The target is lethal factor.

Target sequence: MREGKPREIDEVLSVGKDVHDKYGEDIDNLSAATLKESKSGVLGFFDGGGGIALNKRYLDSKKMDKAIDEAISDGYHPPRGKKTGLQSVAAHEYGHKLTEAAGRRHGKSLDAMADEIVKEARQTTGHRGVVKMASKISKYATVSNAEAVAEAFTDVYCNGGRAKRESIAIVNALDKRFGL

Starting minibinder: MSIDVEVFLYDIPPDLYIVVETFAYNDKGEQLDSALRSKRLPGRHGVEPTAEEIKAVVREALEALLAKL

Modelled complex:
């Protein structure tokens, strides 16, 4: 992100530092991209090569705050607490990175690891099913177990002890895969 | 053994998601396993899925469950 704004870069790098400090995981690549019009609501994505890309349209702290706050109001994402919208989006993508890293450590794909983590959390919280459990976190958490982990990570990162108990259970299961 | 199916429709603009969870239980009512399959329908926000679209995701989730049993 050589041409990004210093504040926005620092916001994203602060999430990277927090993840490194807790998990020992780093982003190798950080970039901005202009997404197609049909994906204009997509705020970021994990590229699978160890990097995270952010939607260049929203690489502005005020614009991202507005977009995220609208999504939170509509129930699509967890609250961001005192984190900025950029930090919230970065946390979501780091959730995917961490799930993949846990998968590599345990010989599993990202999706298989997410399934395992979410199943463990379902058992801990006493939910019958993973979709209803994930719905307590956000609407986006329901569309796959990989998204459930990313949304739960965002919730815990942004809200700490005020995160949903479902998010805490998912992150506890994720943390166990790192020996924590 | 019994099998349950739950179907959820999530309207997440600009798309619609069909999300299906299937469950298997033993005769004591204990959950043996479960499976989840979903389908993103691009651009379909506010447009109901067809019965065929729902059935396809249900079939996938049932097949995934049976593969675990």
């Amino acid at each position: 992100m050589r041409e990004g704004k210093p504040r926005e870069i620092d916001e994203v790098l602060s999430v990277g530092k927090d993840v490194h400090d807790k998990y020992g995981e780093d982003i190798d690549n950080l970039s901005a991209a202009t997404l197609k019009e049909s994906k204009s609501g997509v705020l970021g994505f994990f590229d699978g090569g160890g990097g995270i890309a952010l939607n260049k349209r929203y690489l502005d702290s005020k614009k991202m705050d507005k977009a995220i706050d609208e999504a939170i109001s509509d129930g699509y994402h967890p609250p961001r607490g005192k984190k900025t919208g950029l930090q919230s989006v970065a946390a979501h993508e780091y959730g995917h990175k961490l799930t993949e890293a846990a998968g590599r450590r345990h010989g599993k794909s990202l999706d298989a690891m997410a399934d395992e983590i979410v199943k463990e959390a379902r058992q801990t919280t006493g939910h019958r099913g993973v979709v209803k459990m994930a719905s307590k976190i956000s609407k986006y958490a329901t569309v796959s177990n990989a998204e459930a982990v990313a949304e739960a990570f965002t919730d815990v990162y942004c809200n700490g002890g005020r995160a949903k108990r479902e998010s805490i259970a998912i992150v506890n299961a994720l943390d166990k895969r790192f020996g924590l | 053994m019994s099998i349950d199916v739950e179907v959820f429709l999530y309207d997440i603009p600009p798309d619609l998601y069909i999300v299906v969870e299937t469950f298997a239980y033993n005769d004591k009512g204990e959950q043996l396993d479960s499976a989840l399959r979903s389908k993103r329908l691009p651009g379909r926000h506010g447009v109901e899925p067809t019965a065929e679209e729902i059935k396809a995701v249900v079939r996938e989730a049932l097949e995934a469950l049976l593969a675990k049993l």

All structures and binding effects described here come from a predictive model, not from laboratory measurement.

Trial 1. What does Y17A+F23Y do to the binder's second strand?

Prediction: The variant ranks far below the starting design. Binder Y17 lay against target V143, and binder F23 against target R128 and G129, but the mutant cannot be placed reliably. Alanine removes a ring from one patch while tyrosine adds a hydroxyl at the other, and either could be responsible.

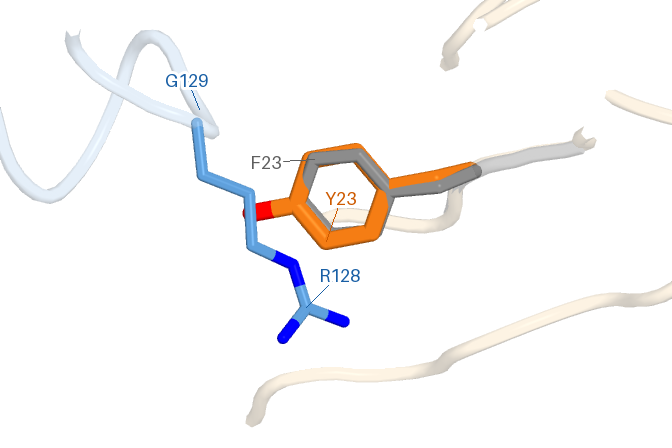
F23Y near target R128 and G129, with the old side chain in gray, the new one in orange and target residues in blue. Dashes in these pictures mark polar contacts in a single prediction; only those that persist from model to model count as bonds in the text.

Trial 2. How does the starting design respond to F8L+Y10E+Y17K?

Prediction: The calculation strongly disfavors it, and no dependable complex emerges. The three aromatic rings had covered target V131, K132, T142 and V143. Replacing them with a smaller hydrophobe and two charged side chains probably leaves this largely nonpolar surface poorly matched.

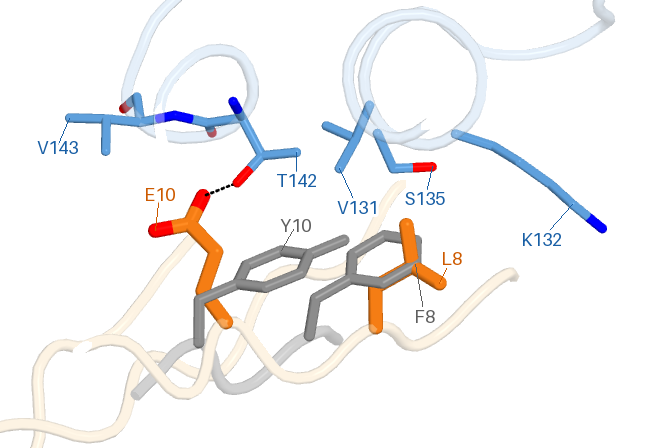
Y10E and F8L beside target V131, K132, S135, T142 and V143.

Trial 3. What follows from D11I+I12D+Q31D?

Prediction: A large loss, with the binding geometry left uncertain. Binder D11 only grazed target Y76, whereas I12 nestled among target Y76, K139 and Y140. In a loop, binder Q31 hydrogen-bonded to the backbone of target R128. Burying aspartate in place of I12 is a plausible cost, though the mutations were not tested separately.

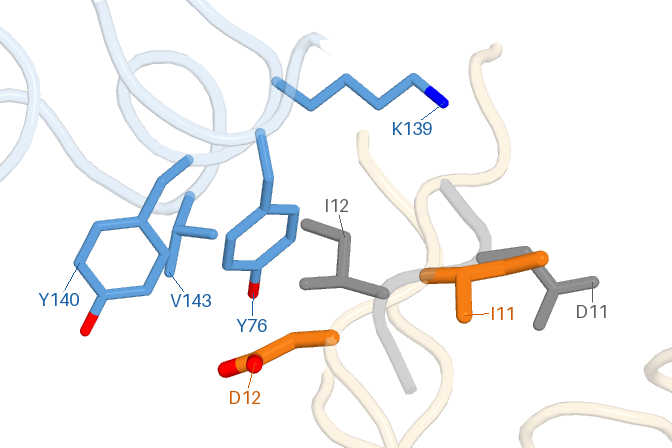
I12D and D11I with target Y76, K139, Y140 and V143.

Trial 4. How does E6P+V19P, in the first and second strands, compare with the start?

Prediction: It ranks much lower and has no trustworthy placement. Binder E6 formed salt bridges with target R128 and K132, and binder V19 touched target V131. Proline has neither a charge nor a backbone NH for strand pairing, so the sheet itself may suffer along with these contacts.

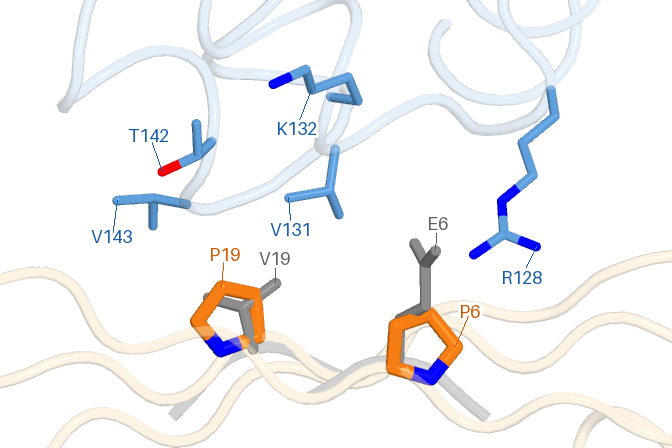
V19P and E6P with target R128, V131, K132, T142 and V143.

Trial 5. What is the effect of F8M+S38E?

Prediction: The pair is predicted to destabilize the complex severely, leaving no clear arrangement. Binder F8 rested on target V131 and K132, while S38, in the third strand, hydrogen-bonded to the backbone of target V143. Methionine lacks the flat ring, and glutamate may be too long and too charged to replace serine.

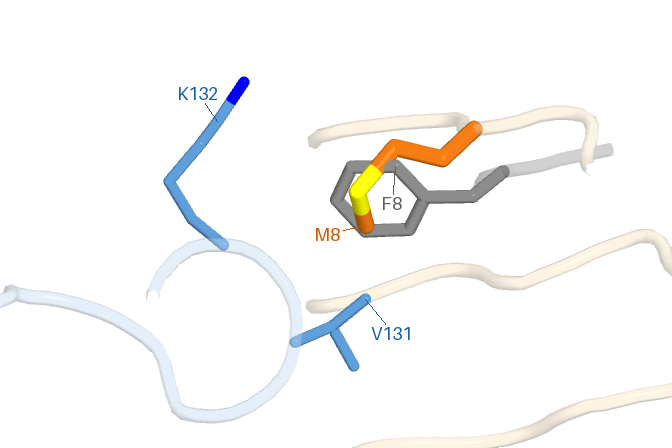
F8M next to target V131 and K132.

Trial 6. Where does F8V+Y25N rank?

Prediction: Far below the start, again without a reliable complex. Both side chains become shorter. Valine may cover less of target V131 and K132 than F8 did, and asparagine may fall short of target R128, to which binder Y25 hydrogen-bonded.

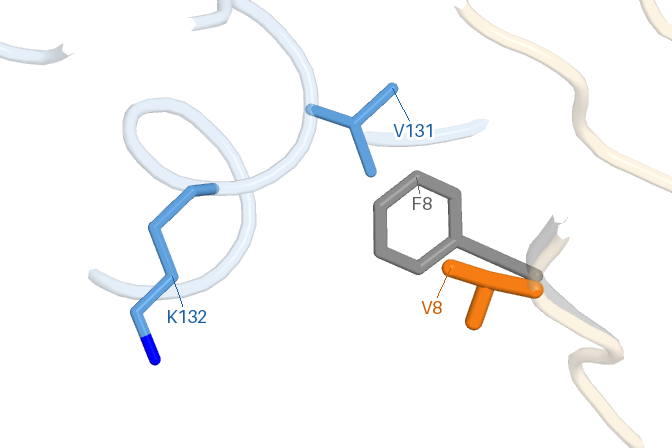
F8V alongside target V131 and K132.

Trial 7. What happens with E21I, in the second strand?

Prediction: This single mutation brings a large loss, and the model cannot settle on a binding mode. Binder E21 lay along target G129, V130 and V131 and hydrogen-bonded to the backbone of both valines. A carboxylate can accept bonds from exposed backbone NH groups, which isoleucine cannot. Despite the valines, this spot appears to need a polar partner.

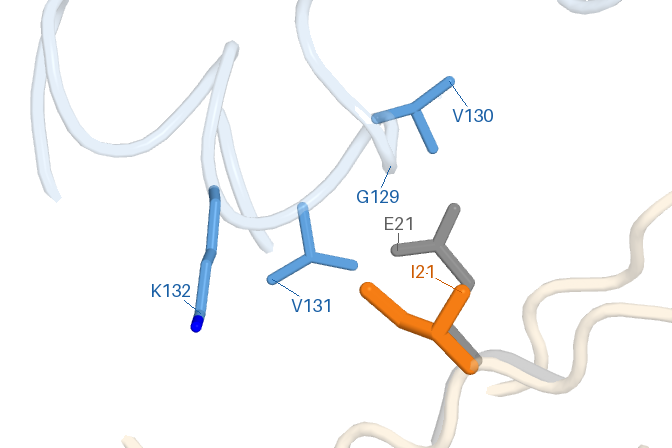
E21I laid onto the earlier design's pose, with target G129, V130, V131 and K132.

Trial 8. How does P13G+V19Y fare?

Prediction: It ranks higher and becomes the current lead. Binder V19 touched only target V131. Tyrosine keeps that contact and reaches target T142, lying against it and hydrogen-bonding to its side chain and backbone. In the loop, G13 only brushes target Y76, which proline had leaned on.

Other binder residues adjust. Y10 trades target V131 for S135, I12 gains target V143 as Y17 loses it, and E6 settles against target R128 while giving up its salt bridge to K132. The new hydrogen bonds could explain the gain, but so could a more flexible loop.

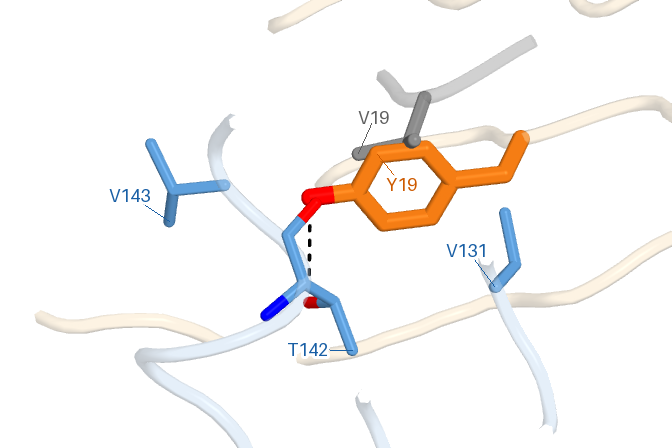
V19Y with target V131, T142 and V143.

Trial 9. What does F23M+L36Q do to the current lead?

Prediction: The variant is heavily disfavored, and its position on the target is unresolved. Binder F23 covered target R128 and G129, and L36, in the third strand, met target V131. Losing a flat ring and putting a polar amide beside a valine could each weaken the fit.

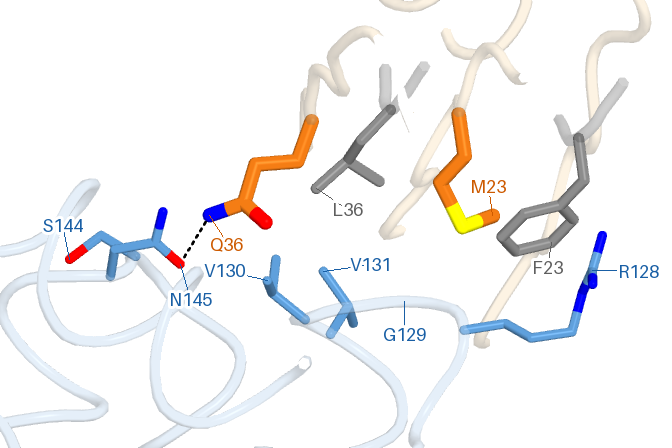
L36Q and F23M with target R128, G129, V130, V131, S144 and N145.

Trial 10. Does L32I, in the third strand, alter the ranking?

Prediction: It is essentially unchanged, and the current lead stays. Neither side chain touches the target consistently, so exchanging these similar hydrophobes probably matters little to the interface.

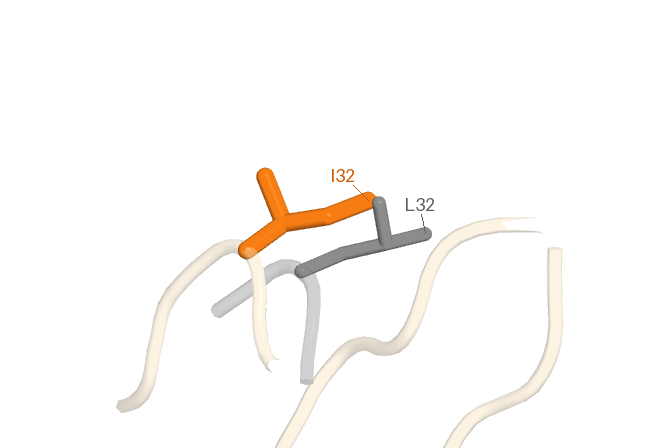
L32I, with no target residue close enough to be drawn.

Trial 11. What comes of Y10T, in the first strand?

Prediction: The variant ranks lower. Binder Y10 lay across target S135 and T142, whereas threonine makes only glancing contact with target K139 and T142. It retains a hydroxyl and suits a strand, but seems too short to cover the same surface.

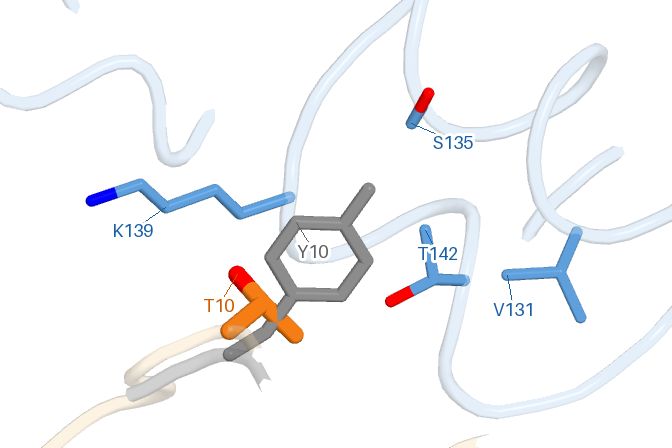
Y10T near target V131, S135, K139 and T142.

Trial 12. How does the calculation treat Y17V?

Prediction: It is favored, and the current lead now carries P13G+Y17V+V19Y. Neither Y17 nor V17 contacts the target steadily in this background, so the effect looks indirect. Binder Y10 gains a hydrogen bond to target S135, and the backbone of binder G13 gains one to target Y76, while binder I12 leaves Y76. With Y19 present, a smaller residue at 17 may give its neighbors room to settle.

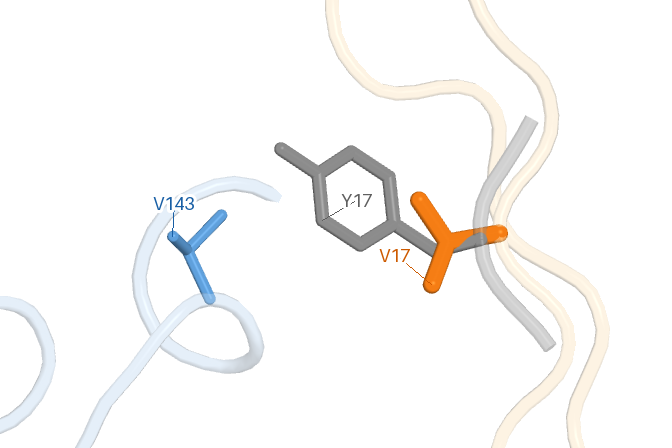
Y17V beside target V143.

Trial 13. What is the result of E6L+Y10W, both in the first strand?

Prediction: A large loss, with no convincing bound structure. Leucine cannot reproduce the salt bridge from binder E6 to target R128. Tryptophan is bulkier than Y10, which touched target S135 and T142 and hydrogen-bonded to S135, and it lacks the hydroxyl. Either mismatch could account for the drop.

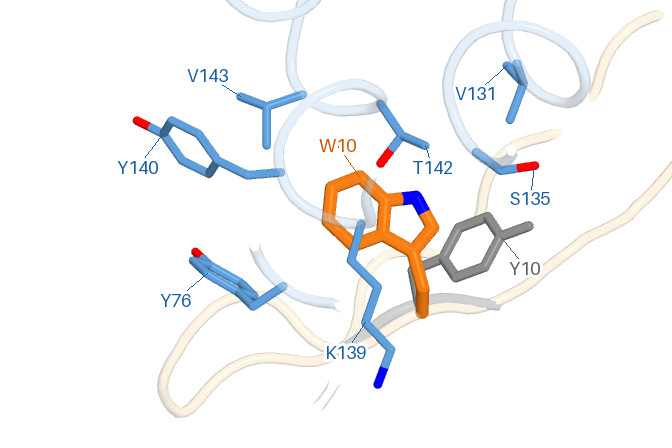
Y10W laid onto the earlier design's pose, with target Y76, V131, S135, K139, Y140, T142 and V143.

Trial 14. What happens when Y19V restores the original valine?

Prediction: The reversal is predicted to destabilize the complex. V19 keeps target V131 but loses the contact and hydrogen bonds with T142. Binder Y10 also leaves target S135, and binder E6 lies less closely against target R128. New hydrogen bonds (binder D11 to target K139, binder S38 to target V143) and contact between binder I12 and target Y140 apparently do not compensate. With valine at 17, the tyrosine at 19 helps.

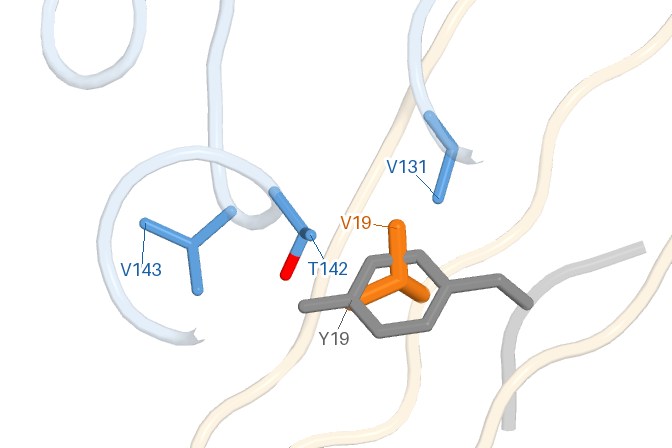
Y19V among target V131, T142 and V143.

Trial 15. How does V17Y+Y19V+I54V compare with the current lead?

Prediction: It ranks higher and takes over as the current lead. Position 19 again gives up target T142, but the restored Y17 now rests on target V143. Binder I12 gains target Y76 and Y140, and the backbone of binder D11 bonds to target K139. As before, binder Y10 leaves target S135 and E6 loosens against target R128.

The contrast with trial 14 suggests that positions 17 and 19 work best with one tyrosine between them. However, position 54, in the binder's helix, changed too. It has no consistent target contact, but an indirect contribution cannot be excluded.

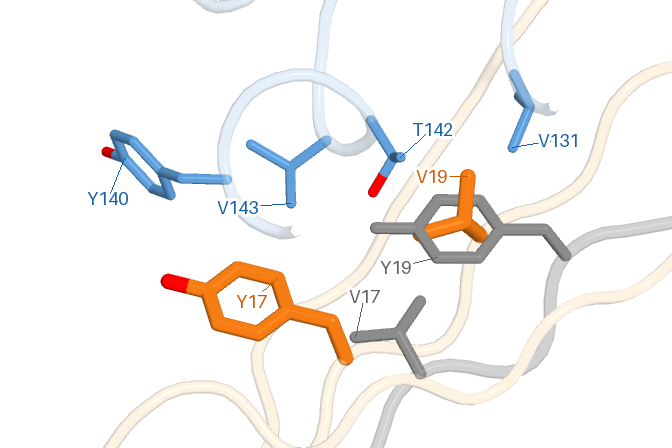
Y19V and V17Y with target V131, Y140, T142 and V143.

Trial 16. What does D11Y, in the first strand, bring?

Prediction: A loss relative to the current lead. The backbone of binder D11 hydrogen-bonded to target K139, which Y11 merely skims. Since that bond came from the main chain, the larger side chain may act by shifting the strand.

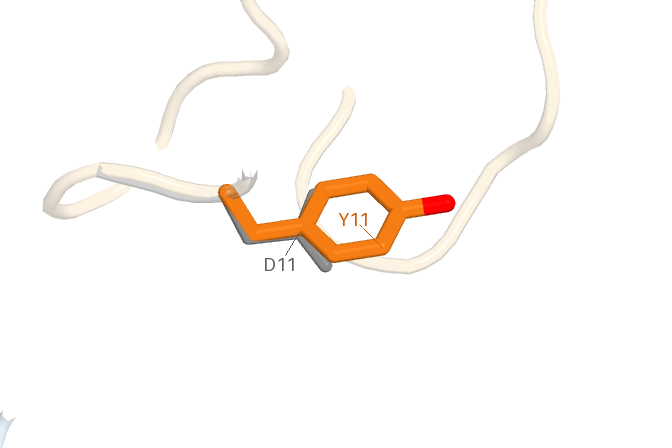
D11Y, with no target residue near enough to be shown.

Trial 17. Where does Y17M place the design?

Prediction: It ranks far lower. Methionine does not maintain the contact that Y17 made with target V143. Binder D11 also loses its bond to target K139, and binder I12 comes away from target K139 and Y140. With valine at 19, the ring at 17 seems to support this whole part of the interface.

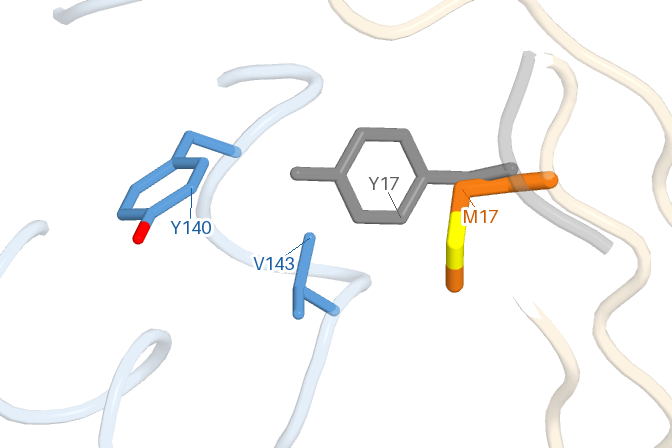
Y17M near target Y140 and V143.

Trial 18. What does F8M do on its own?

Prediction: The calculation disfavors it. Binder F8 spanned target V131 and K132, while methionine retains only V131. A broad ring probably covers the valine and the lysine's hydrocarbon stem better than a flexible chain can.

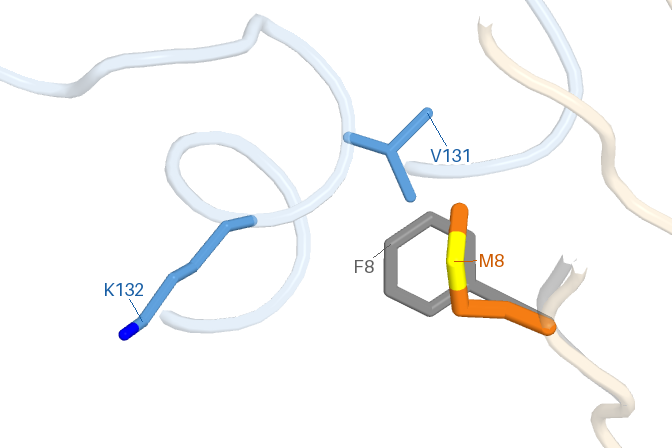
F8M with target V131 and K132.

The best design overall is the one from trial 15. It ranks far above the start and has a confidently predicted interface. Because positions 17 and 19 returned to their original residues, it differs from the start only by P13G+I54V. Neither mutation was tested alone, and the contacts do not readily explain so large a predicted gain.

Final design: MSIDVEVFLYDIGPDLYIVVETFAYNDKGEQLDSALRSKRLPGRHGVEPTAEEVKAVVREALEALLAKL

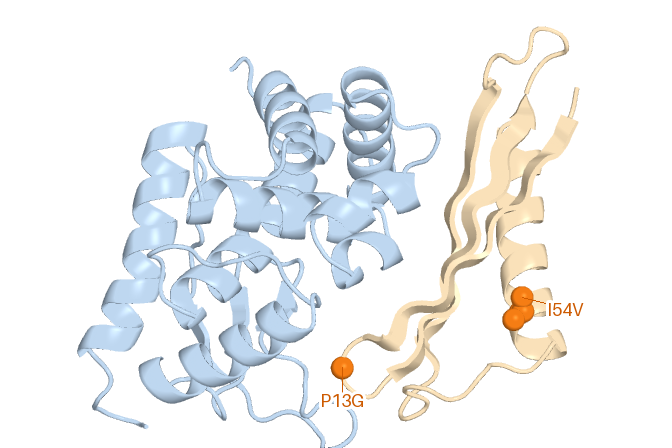
The whole final complex, with the target in pale blue, the binder in pale orange and the side chains that differ from the start as orange spheres.

Against this target, the predictions favor a sheet that covers V131 and its neighbors with hydrophobic and aromatic side chains, supported by well-placed polar groups. Binder F8, V19 and L36 surround target V131, with F8 also reaching K132. Binder Y10 meets target T142, and I12 fits among target Y76, K139 and Y140. Single mutations support keeping the rings at 8 and 10, and a tyrosine at either 17, facing target V143, or 19, reaching target T142. The highest-ranked arrangement is Y17 with V19, alongside G13 and V54.

Among the polar contacts, the clearest preference is for binder E21, which bonds to the backbone of target V130 and V131. Binder D11 is also preferred over tyrosine, and its backbone bonds to target K139. Target R128 is met by the binder's acidic D4 and E6, hydrogen bonds from Y25 and Q31, and the ring of F23, while binder S38 bonds to the backbone of target V143. These last contacts were not tested individually.

The calculations argue against a hydrophobe at 21, smaller side chains at 8 or 10, and removing the ring at 17 while 19 is valine. On the weaker evidence of combined mutations, they also discourage prolines within the strands, charged or polar replacements for the hydrophobic contacts, and stripping away the partners of target R128.